The target, a PaaI family thioesterase from Pseudomonadota (possibly one domain of it): MTPALAQAFLSENFAPWVLALNPTVTEIGERGTTLSIPITPELNRTGGIVSGQAITALADTAMVLACGGHLGAMTPVGTVTLDTQFLRPASGDGLRAVAEVTRAGRSMIFARCTVIAEPRGTPVAMATATFAR

The starting binder, a nanobody: QVQLVESGGGLVQAGGSLRLSCAASGFTFSKNNMRWYRQAPGKEREWVAAILFNGGATYYADSVKGRFTISRDNAKNTVYLQMNSLKPEDTAVYYCNVLLVEPGGTAYNYWGQGTQVTVSA

Modelled complex:
């Protein structure tokens, strides 16, 4: 699994509003997946910080890709649970979501994601999810 | 083990220049963003500059923009900070930084020992 293949999968299989985040797959493999988006004014809420909805959409997308990276092939999965903890206000030029699979069972995959605001390198959110296979 | 070793600090007169270096080891340097921070006596550590691993985009705090330049050499696992037009308010210990997300999701900031920059009036 390569970033280019994961990027193509993302472009072909995700809703247009998710793609409007301009996500880039910068790393994907068995150990983890990194997905980045620029911070643009459209993602901000009042006060000039990135909305929780944008952060959550990024984290969910990153964890879906991490399932494919872990399994060595992109497969359809459905989100069953998604829990996001917002640690600090998010601001900067971009967000980097670092996702990994914690356990892949026969019917369920468990994943986590850490979201970093760049360029300062600030952890701004943590998420966990379960996916049905 | 992650190691960051800064060098190149010293005493310089206002208006002068210095070039700092940070030798990195213990992680995949070419896949990680690198940063410089500084800490003046009695003040909190503040962000100075960053350079991204992909594409090499650079970012600067407003207080140093136009005077400082961050760069990297992936073949040498080294990040640099060229400091021009130095002012007394640039006096600080300068730290190299990398943030790594470890297996299990915990994000850790790693710091070097720092190198002292002193700018005399």
């Amino acid at each position: 699994m390569t970033p280019a293949l994961a990027q193509a999968f993302l472009s072909e299989n995700f809703a247009p509003w998710v793609l409007a985040l301009n996500p880039t797959v910068t790393e994907i493999g068995e150990r983890g997946t990194t997905l980045s988006i620029p911070i643009t004014p459209e993602l901000n809420r009042t006060g000039g910080i990135v909305s929780g909805q944008a952060i959550t959409a990024l984290a969910d997308t990153a964890m879906v890709l991490a399932c494919g990276g872990h399994l060595g092939a992109m497969t359809p999965v459905g989100t069953v649970t998604l829990d996001t903890q917002f640690l600090r206000p998010a601001s900067g030029d971009g967000l980097r979501a670092v996702a990994e699979v914690t356990r892949a069972g026969r019917s369920m995959i468990f994943a986590r994601c850490t979201v970093i605001a760049e360029p300062r390198g600030t952890p701004v959110a943590m998420a966990t999810a379960t996916f049905a296979r | 083990q992650v190691q960051l070793v800064e060098s190149g600090g010293g005493l310089v007169q206002a208006g002068g220049s210095l070039r700092l270096s940070c030798a990195a080891s213990g992680f995949t340097f070419s896949k990680n963003n690198m940063r410089w921070y500084r800490q003046a006596p009695g003040k909190e550590r503040e962000w100075v500059a960053a350079i991204l691993f992909n594409g090499g985009a650079t970012y600067y705090a407003d207080s140093v923009k136009g005077r400082f330049t961050i760069s990297r050499d992936n073949a040498k696992n080294t990040v640099y900070l060229q400091m021009n037009s130095l002012k007394p308010e640039d006096t600080a210990v300068y730290y190299c930084n990398v943030l790594l997300v470890e297996p299990g999701g915990t994000a850790y900031n790693y710091w070097g020992q720092g190198t002292q920059v002193t700018v005399s009036a």

The site lies mostly on the target's strands, including T24, T26, E27, R96, V98, E100, R112, T114, I116, E118 and P123, with P119 and R120 in a loop. Nanobody residues are numbered sequentially, not by an antibody scheme. All structures and outcomes here are computed, not measured. Each step mutates the reference, the best design so far.

## Step 1: N33H

Problem: The binder's N33, in CDR1, hydrogen-bonds to the target's E118. Is N33H predicted to improve or spoil binding?

Solution: It tends to spoil it. Histidine only grazes the target's R96 and E118. Although the binder's R35 gains contact with G121, the lost hydrogen bond probably matters more.

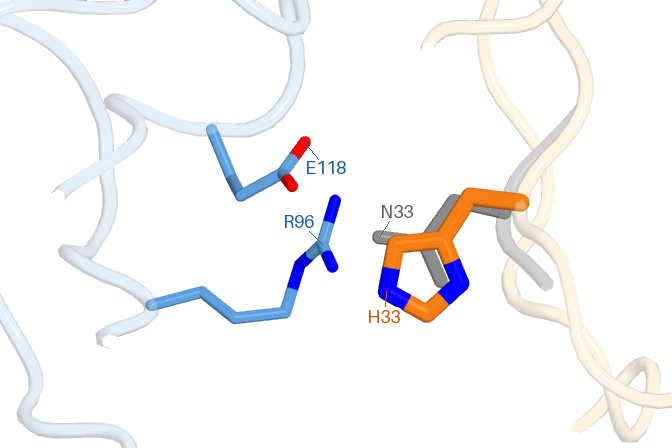
N33H beside R96 and E118, with the old side chain gray, the new one orange and target residues blue. These views use one predicted model apiece and draw its polar contacts as dashes; only those that persist from model to model count as bonds in the text.

## Step 2: R35K and G104D

Problem: The binder's R35 (CDR1) forms a salt bridge with E118, hydrogen-bonds to the backbone of P119 and R120, and lies against R120, near the like-charged R96. The backbone of G104 (CDR3) bonds to the target's E100 and R112. How do R35K and G104D look for predicted binding?

Solution: Very poor, with no reliable complex. Lysine may not reproduce arginine's hydrogen bonds, and aspartate may repel E100; either could be responsible.

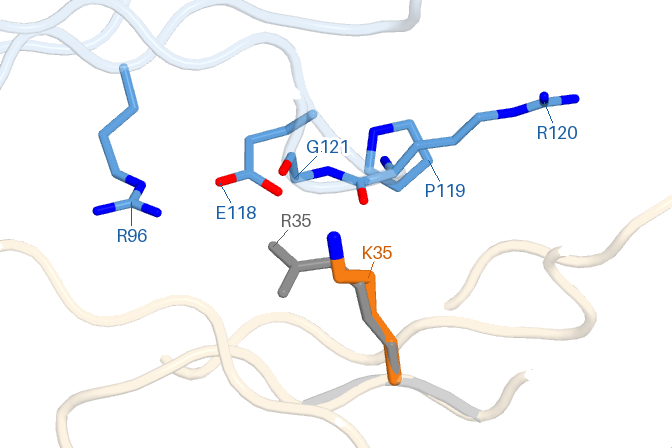
R35K, laid onto the reference pose, near the target's R96 and E118 to G121.

## Step 3: N54V

Problem: The binder's N54, in CDR2, just brushes the target's T26. What is the likely effect of N54V?

Solution: No real change in predicted binding. Valine settles against T26, apparently to little benefit, and the reference stays.

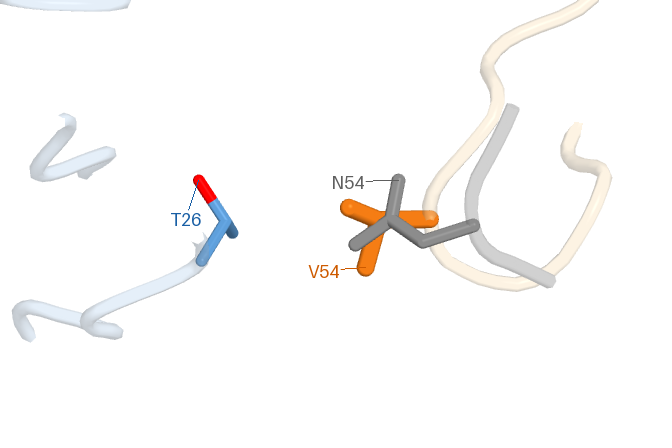
N54V beside the target's T26.

## Step 4: R35Y and L99S

Problem: The binder's R35 holds E118 and the adjoining loop, while L99 (CDR3) rests on the target's I116 and P123. What would you anticipate from R35Y with L99S?

Solution: A steep predicted decline, with no dependable pose. Tyrosine cannot form a salt bridge and serine offers little nonpolar surface, so both may contribute.

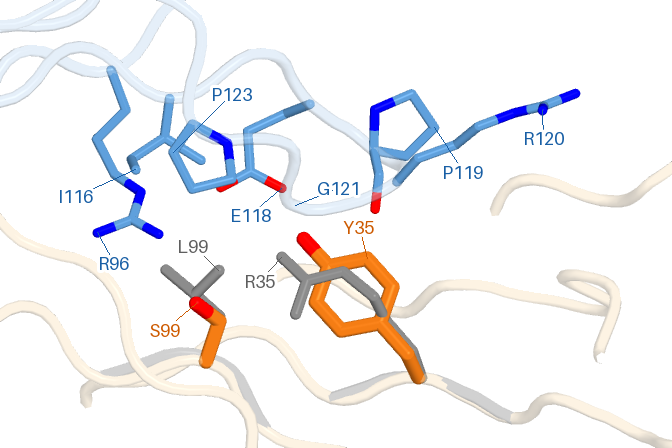
R35Y and L99S, laid onto the reference pose, near the target's I116, E118, R120 and P123.

## Step 5: A50L and G104R

Problem: The binder's A50 (CDR2) touches the target's P119, and G104 bonds to E100 and R112. Would A50L with G104R beat the reference?

Solution: Probably not; it is predicted to fall far short and cannot be placed reliably. Both mutations add bulk, perhaps more than the interface can accept.

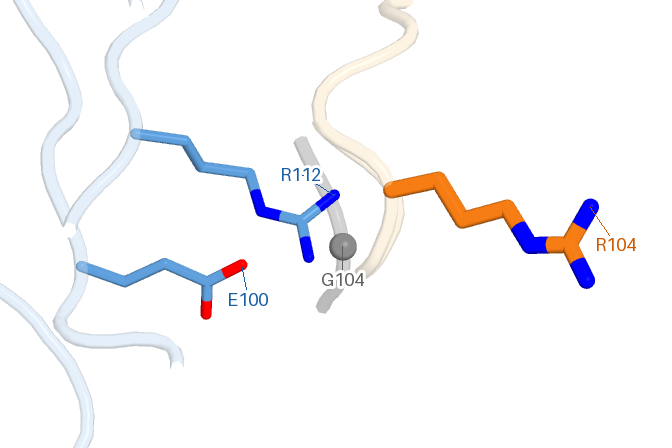
G104R beside the target's E100 and R112.

## Step 6: F53V

Problem: The binder's F53, in CDR2, scarcely reaches the target's T26. Is F53V expected to help or harm binding?

Solution: It is expected to help, and becomes the reference. Valine makes no lasting target contact here, so the contacts do not explain the gain.

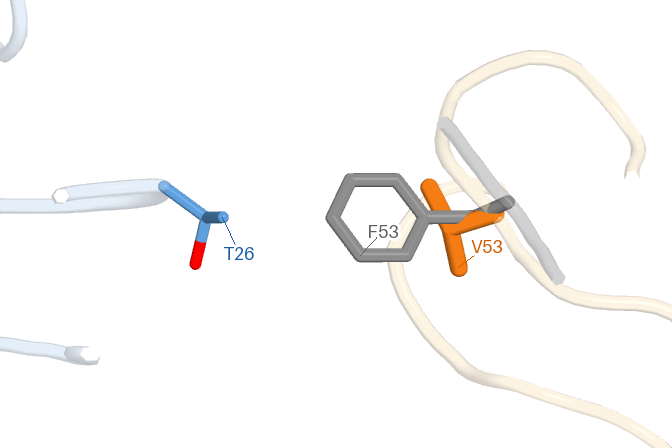
F53V near the target's T26.

## Step 7: Y59W and G104Q

Problem: The binder's Y59 (CDR2) lies against the target's D93 and P119, and G104 bonds to E100 and R112. How do Y59W and G104Q look?

Solution: Predicted binding deteriorates sharply, and no trustworthy pose emerges. The larger ring could crowd its neighbours, or CDR3 may need glycine's flexibility.

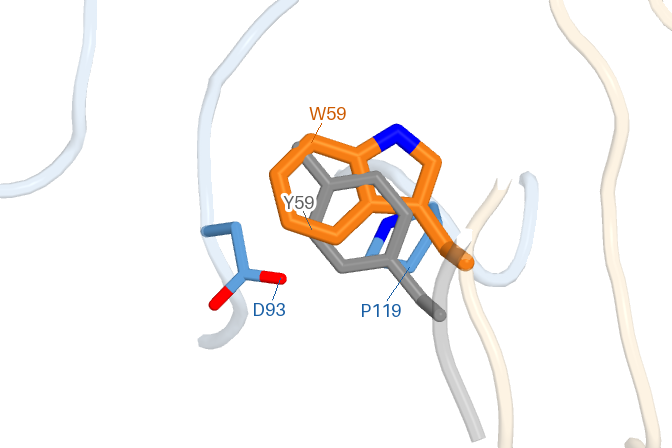
Y59W beside the target's D93 and P119.

## Step 8: N33E and R35N

Problem: The binder's N33 and R35 both engage the target's E118. What is the likely effect of N33E with R35N?

Solution: A large predicted loss, with the pose unresolved. The pair removes a positive charge and adds a negative one beside E118, plausibly turning attraction into repulsion.

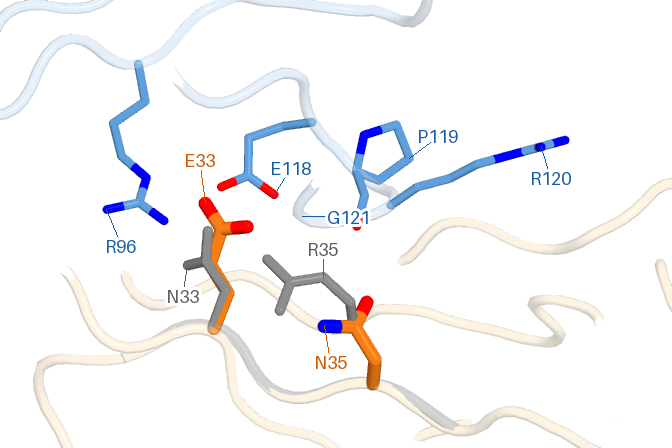
N33E and R35N, laid onto the reference pose, near the target's R96, E118 and R120.

## Step 9: K31T

Problem: The binder's K31, in CDR1, forms a salt bridge with the target's E27. What would you anticipate from K31T?

Solution: A decline in predicted binding. Threonine touches E27 without pairing charges, and the binder's R35 loses its bond to the R120 backbone. Either loss may count in this setting.

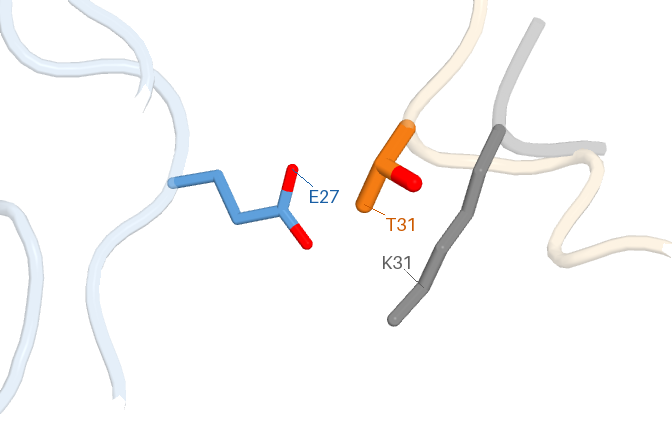
K31T beside the target's E27.

## Step 10: V53P and E102G

Problem: Neither the binder's V53 nor its E102 (CDR3) touches the target consistently. Would V53P with E102G outdo the reference?

Solution: Probably not; predicted binding is far worse, with no credible pose. Contacts offer no explanation, though proline restricts a backbone and glycine loosens it, so the loops may change shape.

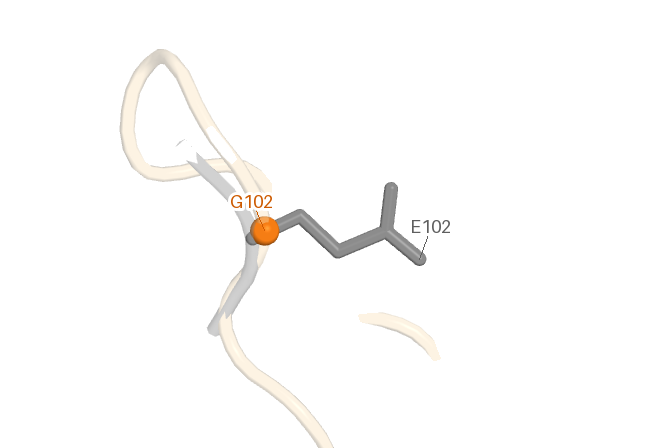
E102G, with no target residue close enough to draw.

## Step 11: N33E

Problem: The binder's N33 hydrogen-bonds to the target's E118. Does N33E alone tend to improve or spoil predicted binding?

Solution: It spoils it badly, leaving no reliable pose. This mutation suffices for a loss like that of step 8. As with histidine, asparagine's bond is probably forfeited, and glutamate would also repel E118.

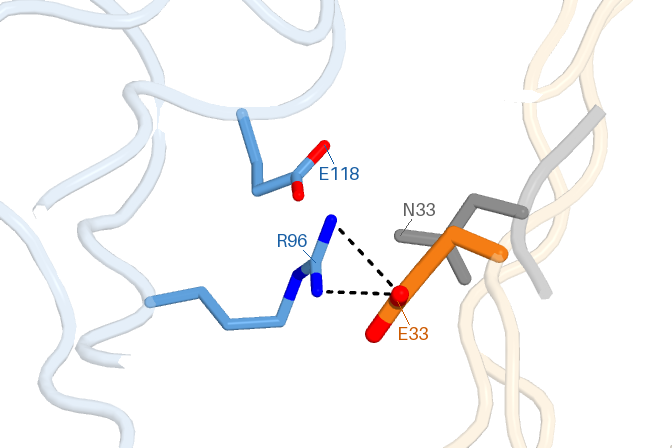
N33E near the target's R96 and E118.

## Step 12: N54V

Problem: With V53 beside it, the binder's N54 has no persistent target contact. How does N54V look now?

Solution: Promising: predicted binding improves, and this becomes the reference. Valine lightly touches the target's T24, T26 and S36. The binder's K31, L52 and L99 gain close contact with E27, E118 and G121 respectively, while R35 loses its R120 backbone bond. Since N54V was neutral in step 3, its benefit seems to depend on position 53.

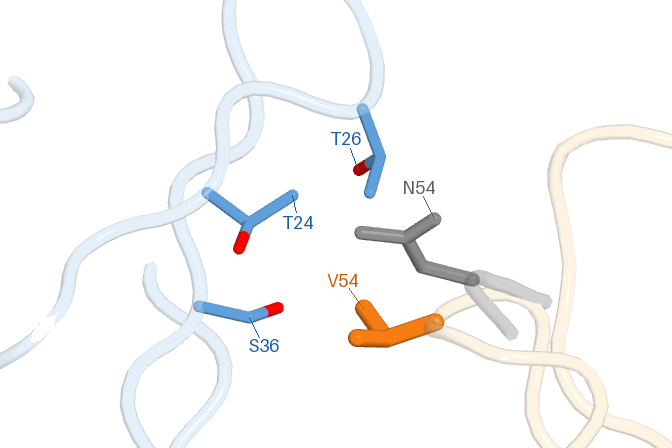
N54V near the target's T24, T26 and S36, with the old binder laid onto the new pose.

## Step 13: K31T and L52M

Problem: The binder's K31 lies against E27 and forms a salt bridge with it, while L52 (CDR2) rests on E118. What is the likely effect of K31T with L52M?

Solution: A predicted gain, and both mutations enter the reference. Threonine keeps contact with E27, and flexible methionine reaches P119 as well as E118. That reach may offset the lost salt bridge, but L52M is never tested alone, and the reference has changed since step 9.

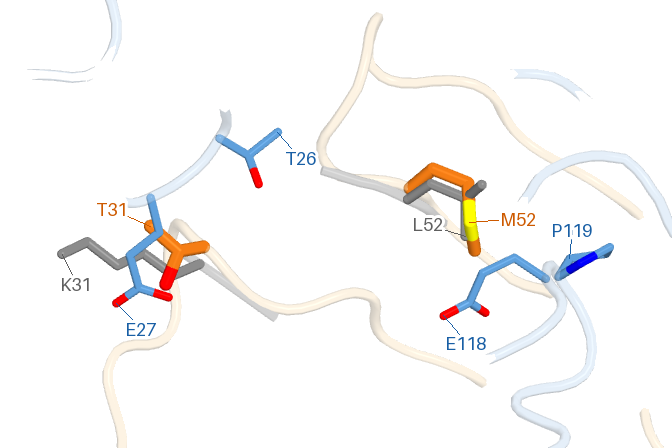
K31T and L52M near the target's T26, E27, E118 and P119.

## Step 14: Y59W

Problem: The binder's Y59 still leans on the target's D93 and P119. What would you anticipate from Y59W alone?

Solution: A predicted decline. Tryptophan meets the same residues, so the contacts give no clear reason; the larger ring may simply fit less well.

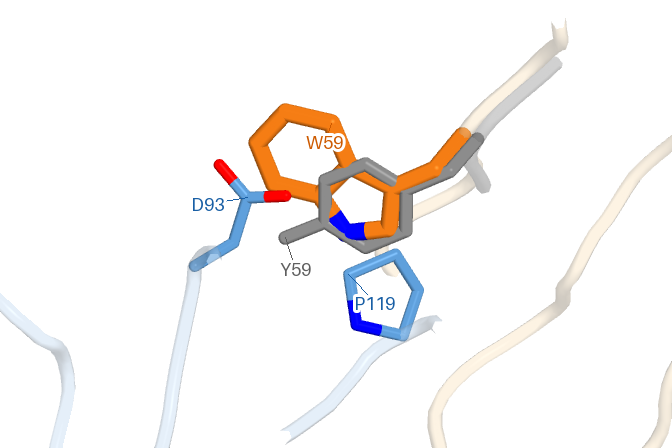
Y59W against the target's D93 and P119.

## Step 15: G104Y

Problem: The backbone of the binder's G104 bonds to the target's E100 and R112. Would G104Y beat the reference?

Solution: Probably not; it is predicted to fall short, although those bonds survive. Every variant replacing this glycine fares worse, suggesting that the loop prefers a backbone unconstrained by a side chain.

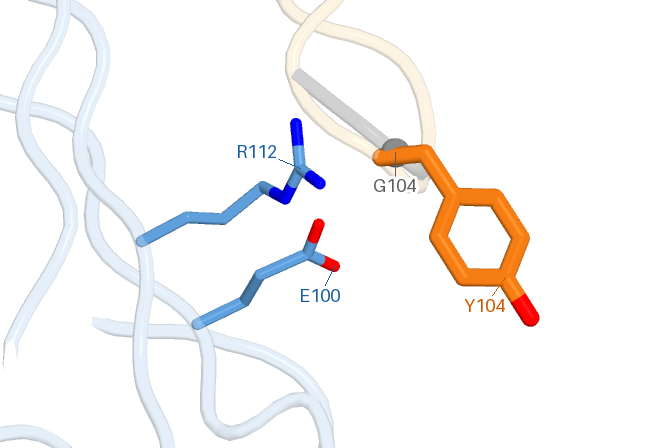
G104Y beside the target's E100 and R112.

## Step 16: T31L and V54Y

Problem: The binder's T31 sits against the target's E27, and V54 against T24. Do T31L and V54Y tend to improve or spoil predicted binding?

Solution: They spoil it considerably. Leucine only skims E27, while tyrosine covers T24 and T26. The binder's V53 loses the contact it has by now acquired with T26, though A50 gains one with P119. The bulkier residues may unseat the loops, but their effects cannot be separated.

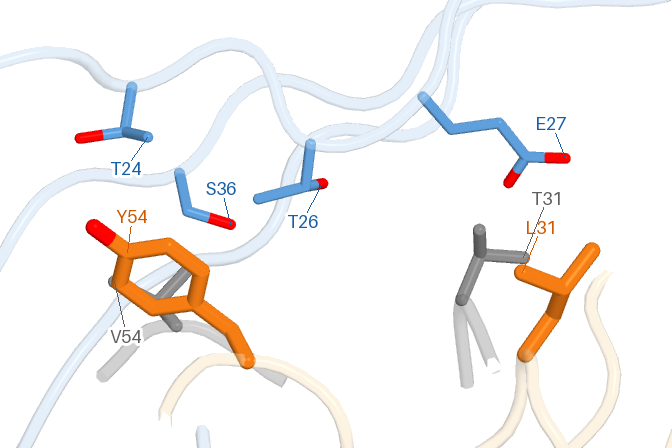
T31L and V54Y near the target's T24, T26, E27 and S36.

## What this target wants

The best design, from step 13, carries K31T, L52M, F53V and N54V: QVQLVESGGGLVQAGGSLRLSCAASGFTFSTNNMRWYRQAPGKEREWVAAIMVVGGATYYADSVKGRFTISRDNAKNTVYLQMNSLKPEDTAVYYCNVLLVEPGGTAYNYWGQGTQVTVSA

It is predicted to bind far better than the start, and its interface is modelled with confidence.

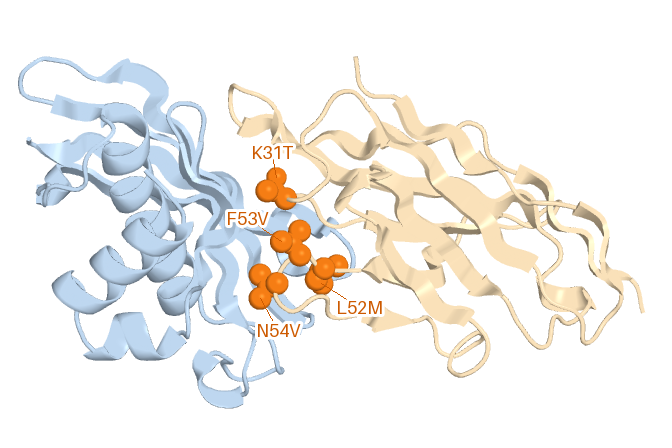
The final complex, with the target pale blue, the binder pale orange and the changed side chains as orange spheres.

The predictions favor meeting the target's E118 with a neutral hydrogen-bonding amide, N33, and a positive partner, R35, which also bonds to the P119 backbone. Arginine's importance is inferred, since it is only ever replaced alongside another mutation. The binder's W47, M52 and Y59 supply aromatic and nonpolar cover around P119.

In CDR3, they favor glycine at 104, with the G104 and G105 backbones bonding to E100, R112 and T114. Nonpolar L99, V101 and A107 cover the patch formed by V98, I116 and P123. At the site's edge, compact valines at 53 and 54 suit T26 and T24, and threonine at 31 is favored in company with M52.

The predictions argue against histidine or especially glutamate at 33, tryptophan at 59, a side chain at 104, and bulkier residues at 31 and 54 together.